Client: Which surface of the target does the binder cover?

Consultant: A helical face of the chemotaxis protein CheA from Aquisphaera, with a greasy patch of phenylalanine and methionines bordered by polar and charged side chains. The structures are computed, and every effect on binding is a model's judgment of the interface, not a measurement.

Client: The target sequence is: MAVSDANSDMFREMFFEEARELLETLDSGLSGDGPPGDSPKRWDPVYRAAHSLKGAAAMVGLAGISQQALAMEKALGQLRTGAAAWGAEISQSLGGQRARLVELIDDEEKRFRAP

The starting binder, our first working design, is: MNVEEFIKEFEKLIKVLEEFEYKFKKSKNTSEKMDALDSKQDALNRMPFILLDMLQSGSKISDEEAEKAVNFIKKKMKELKKQIKEVEKEAKKQ

What does D to N at binder position 63 do to binding?

Consultant: Negative, and strongly so in the prediction. D63, in the binder's third helix, only grazes target V3, yet the mutant has no reliable placement on the target. That faint contact does not explain so large a drop. We keep D63.

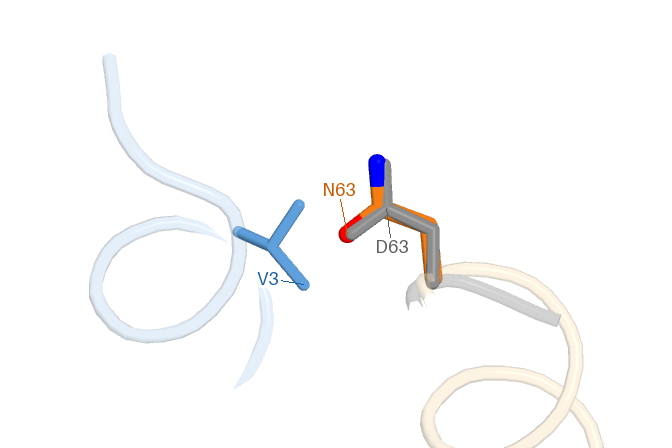
D to N at position 63 near target V3, overlaid on the earlier design's pose, with the old side chain gray, the new one orange and target residues blue. Throughout, dashed lines are the polar contacts of just the one model drawn; the description keeps to bonds found in a majority of the models.

Client: What is your verdict on V to A at position 70: help, hindrance or neither?

Consultant: A predicted help. In the third helix, valine rests against target N7, while alanine meets both N7 and F11. Target F11 also gains binder M77 as a partner and loses L52. The smaller, helix-friendly side chain may let this helix settle closer. A70 enters the working design.

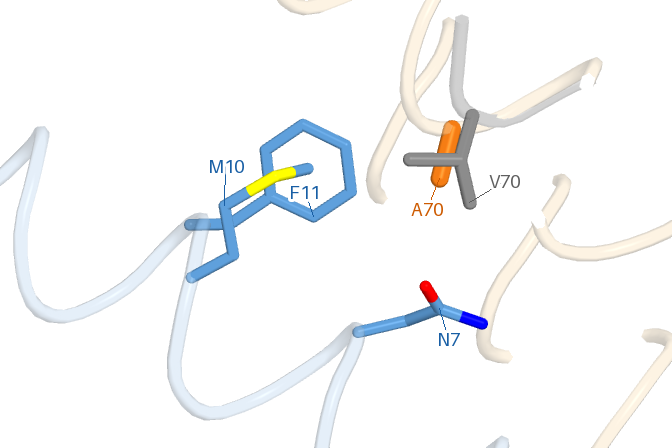
V to A at position 70, with target N7, M10 and F11.

Client: If we replace M with L at position 34, do we lose affinity?

Consultant: No, we are predicted to gain it. Both side chains lie against target R48 from the second helix, but the mutant adds a backbone hydrogen bond to it. Less flexible than methionine, leucine may offer a steadier support for arginine's long stalk. L34 is carried forward.

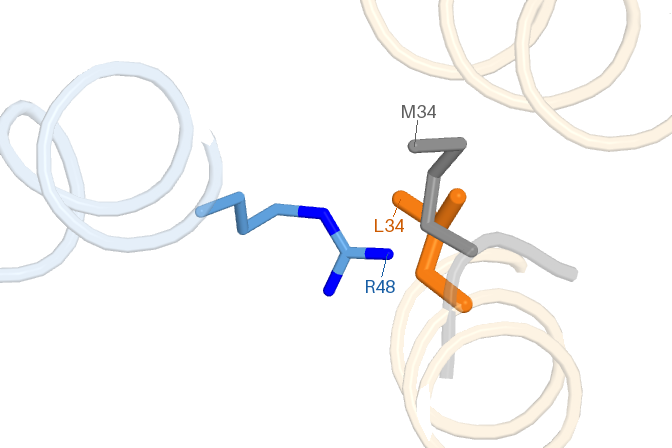
M to L at position 34, with target R48.

Client: What is the effect of N to I at position 45?

Consultant: Sharply negative, as computed. N45 sits in the second helix against target G55 and M59, and with isoleucine the model finds no dependable binding arrangement. Isoleucine branches right beside the backbone, which may be awkward where two helices approach closely. The replacement is dropped.

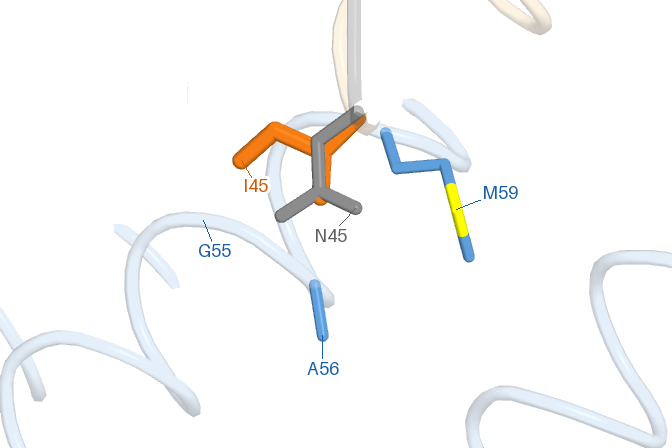
N to I at position 45, overlaid on the earlier design's pose, with target G55, A56 and M59.

Client: And your verdict on N to F at 45 together with E to Q at 88?

Consultant: A help, by prediction. F45 retains asparagine's contacts with target G55 and M59 and adds A56. Position 88, in the third helix, goes from brushing target R48 to having no lasting contact. A flat ring plausibly suits the shallow surface left by glycine and alanine, though the two replacements' contributions cannot be separated. Both join the working design.

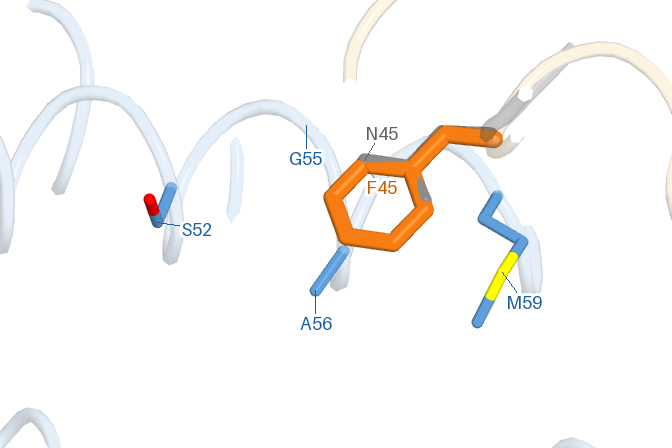
N to F at position 45, with target S52, G55, A56 and M59.

Client: Does A to F at position 91 cost us affinity?

Consultant: No, predicted affinity is kept. Alanine, late in the third helix, has no regular partner, whereas the ring reaches target D44 and P45. Binder L34 also recovers its backbone hydrogen bond to target R48, which comes and goes between models. Extra contact at this polar rim apparently adds little, so A91 stays.

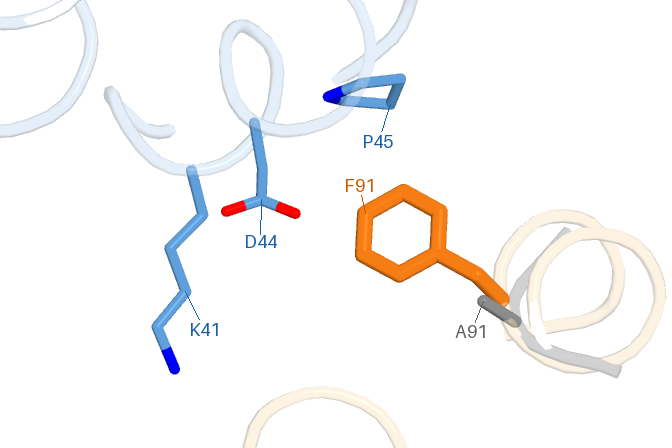
A to F at position 91, with target K41, D44 and P45.

Client: What does Q to E at position 41 do?

Consultant: Neutral, in the model. Both residues hydrogen-bond to target S52 from the second helix. Glutamate also presses against S52, but brings a negative charge close to target E18, and those effects may cancel. We retain Q41.

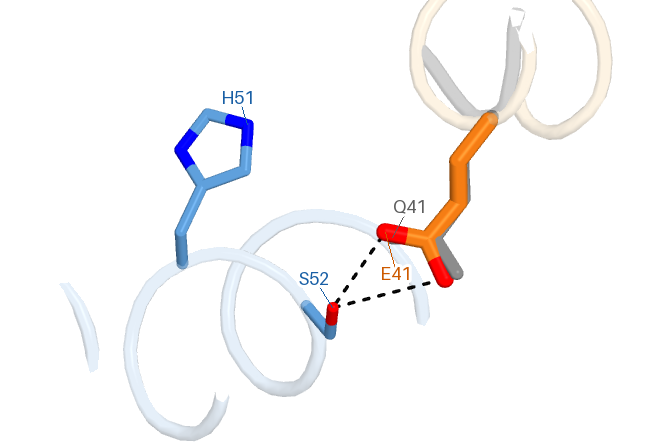
Q to E at position 41, with target H51 and S52.

Client: Is P to G at position 48 a help or a hindrance?

Consultant: A computed help. Proline, within the second helix, contacts target F11 and M59, while glycine only skims M59. Around it, binder F45 picks up target S52 and L52 regains F11, although L52 loses N7 and M77 loses F11. Proline interrupts a helix's backbone hydrogen bonds, so removing it may ease strain or let its neighbours seat better. G48 goes into the working design.

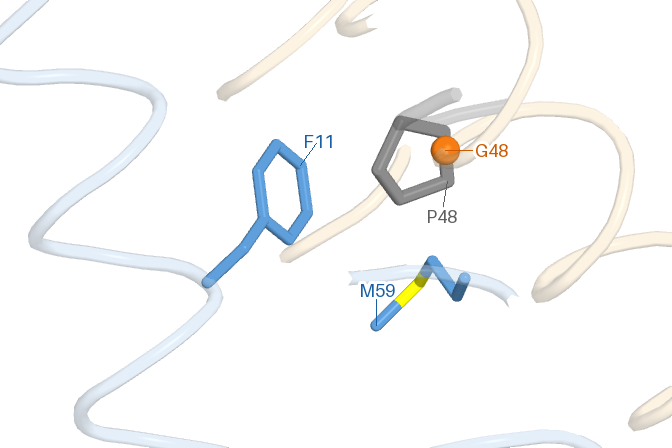
P to G at position 48, with target F11 and M59.

Client: Do we give up affinity with L to F at position 51?

Consultant: No, it is expected to hold level. Leucine, in the second helix, hardly reaches target F11, while phenylalanine lies against both F11 and N7. Other binder residues already cover F11, which may make another ring redundant. L51 remains.

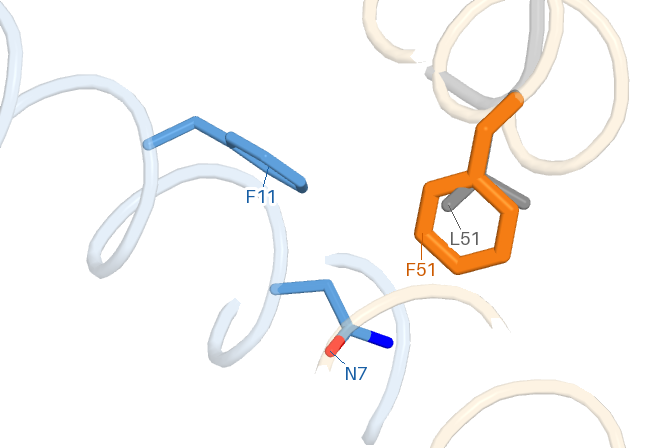
L to F at position 51, with target N7 and F11.

Client: What effect does S to N at position 31 have?

Consultant: A neutral one, as predicted. Serine, early in the second helix, lightly touches target D44 and R48, and asparagine forms a hydrogen bond to R48. At an exposed edge, such a bond probably just replaces one with water. We stay with S31.

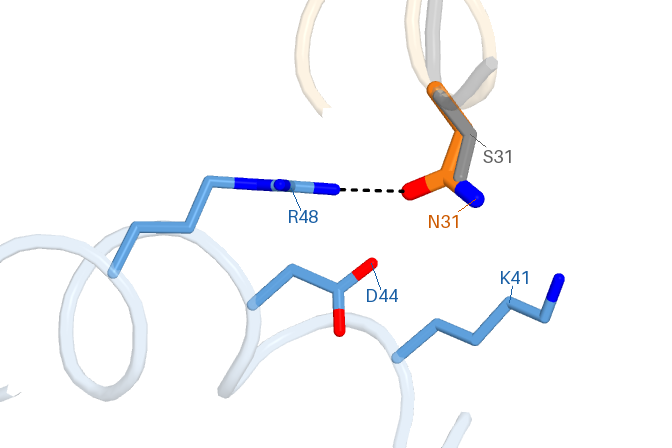
S to N at position 31, with target K41, D44 and R48.

Client: Does K to A at position 92 help or hinder?

Consultant: Neither, the model suggests. Near the end of the third helix, neither side chain holds a contact with the target. Binder L51 moves onto target F11, without evident benefit. K92 stays.

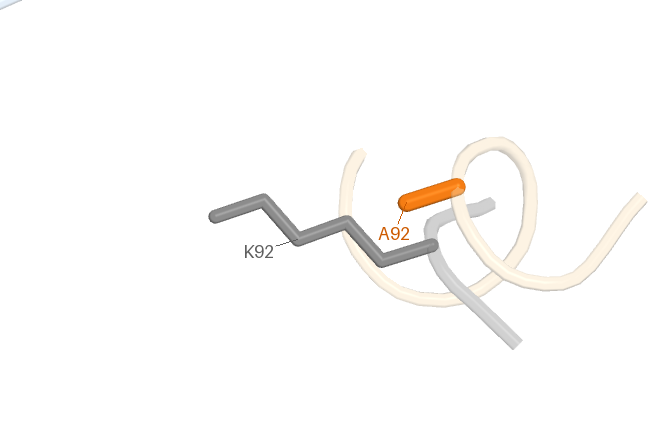
K to A at position 92, with no target residue near enough to draw.

Client: Would Q to D at position 94 lower affinity?

Consultant: No, computed affinity is about unchanged. This is the binder's last residue, and neither form engages the target, so the added charge presumably faces water. We keep Q94.

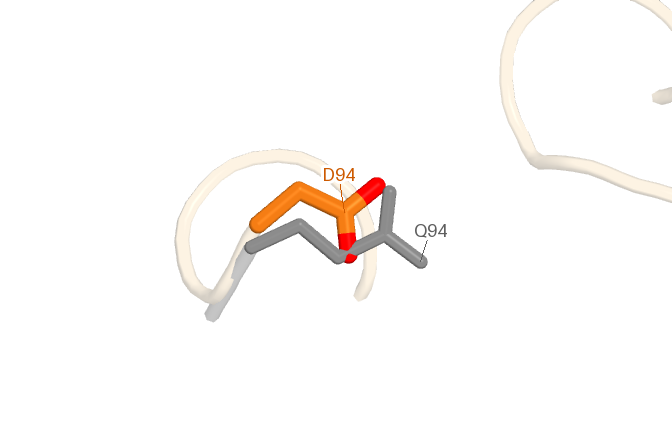
Q to D at position 94, with no target residue within drawing range.

Client: What is the effect of K to A at 15 plus D to T at 38?

Consultant: Neutral, by prediction. Position 15, in the first helix, is clear of the target either way. In the second helix, D38 lies against target R48 and forms a salt bridge with it; threonine instead hydrogen-bonds to R48 and touches H51. Those contacts may make up for the lost charge pair. Neither replacement is adopted.

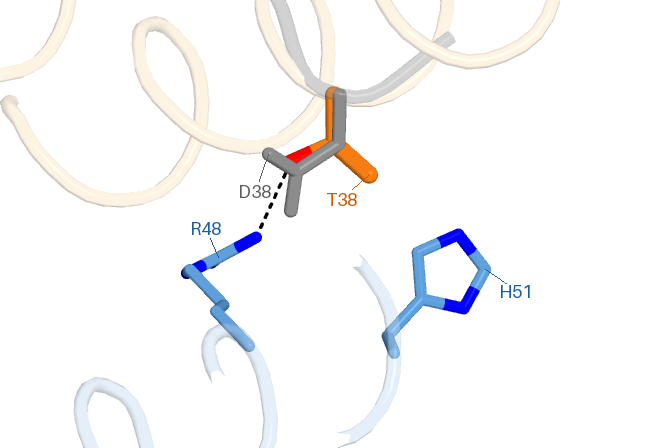
D to T at position 38, with target R48 and H51.

Client: What is your verdict on F to W at 45 with E to F at 67?

Consultant: A predicted hindrance. Tryptophan keeps the contacts with target S52, G55, A56 and M59 and extends to H51, while binder D42 stops packing against H51. In the third helix, E67 grazes target V3 and N7, and F67 only N7; binder L52 also gains N7. The larger ring at 45 may crowd D42, but either replacement could be responsible. Both are dropped.

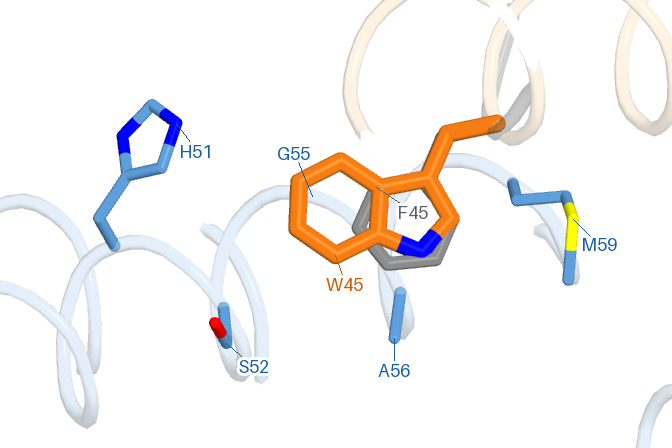
F to W at position 45, with target H51, S52, G55, A56 and M59.

Client: If we replace D with P at position 63, does affinity fall?

Consultant: No, modelled affinity holds. In the working design D63 now rests on target V3. Proline loses that contact, and binder L55 loses target S4, suggesting that this edge matters little. The negative charge also looks dispensable here, leaving the asparagine result unexplained. D63 stays.

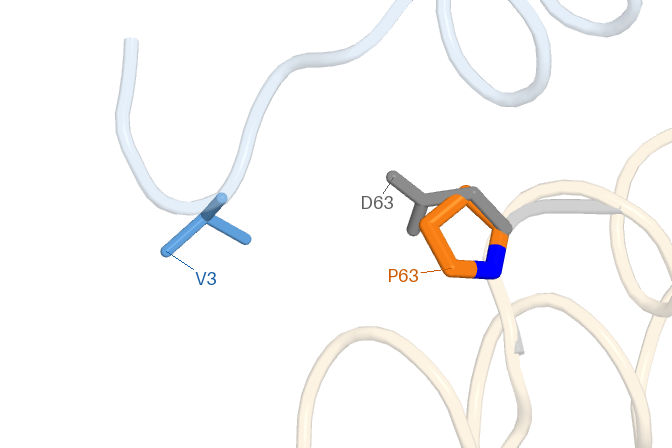
D to P at position 63, with target V3.

Client: And the effect of F to W at 45 with D to R at 63?

Consultant: Negative, as computed. Tryptophan again adds target H51 to phenylalanine's contacts, and binder D42 again loses its packing there. R63 gives up the contact with target V3. The shared pattern makes crowding by tryptophan a reasonable inference, though it never appears as a lone replacement. We adopt neither.

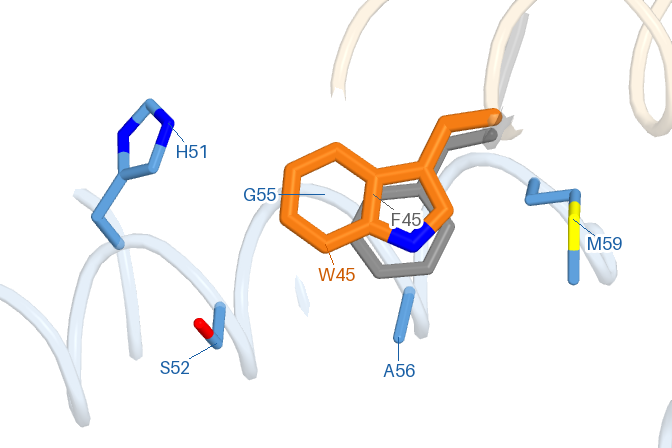
F to W at position 45, with target H51, S52, G55, A56 and M59.

Client: Is F to H at position 49 a help, a hindrance or neither?

Consultant: Neither, really, in the prediction. Both rings lie against target M59 from the second helix. Histidine adds a hydrogen bond to the backbone of target A58, and binder L51 gains F11. The new bond may offset a less greasy ring. F49 remains.

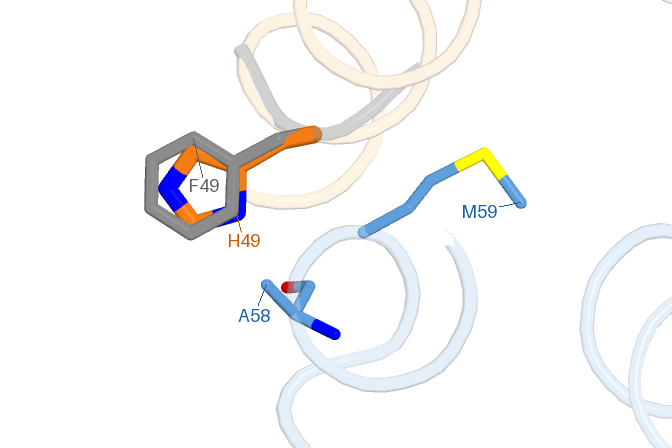
F to H at position 49, with target A58 and M59.

Client: Which design comes out best overall?

Consultant: The one carrying L34, F45, G48, A70 and Q88. Its interface is modelled with confidence, and its predicted binding is far better than the starting binder's. Its sequence is: MNVEEFIKEFEKLIKVLEEFEYKFKKSKNTSEKLDALDSKQDALFRMGFILLDMLQSGSKISDEEAEKAANFIKKKMKELKKQIKEVQKEAKKQ

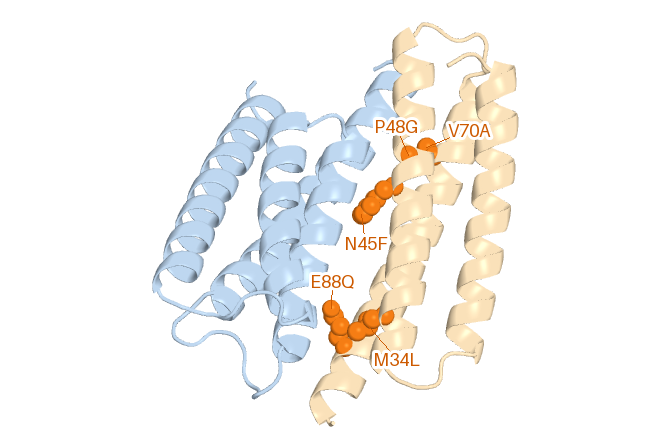
The whole final complex, with the target pale blue, the binder pale orange and side chains that differ from the start as orange spheres.

Client: So what does this target want from a binder?

Consultant: The predictions favor a close-fitting hydrophobic centre built from the second and third helices. Binder F45 lies flat over target S52, G55, A56 and M59, while F49, L52, I73 and M77 cover the patch formed by target F11, M14, M59 and V60. Small residues are favored beside it: alanine over valine at 70, and glycine over proline at 48.

Around that centre, the favored design matches the target's polar groups. Binder D35 and D38 pair with target R48, which L34 supports, and D35 also pairs with R80. Binder Q41 and D42 hydrogen-bond to target S52 and H51, and binder K81 meets target E18 and E21, with K85 joining at E21. There appears to be some latitude at 38, 41 and 49.

The predictions argue against isoleucine at 45, asparagine at 63 and, less certainly, tryptophan at 45. They show little reward for extra contacts at 31, 51 or 91, or for changing the binder's tail.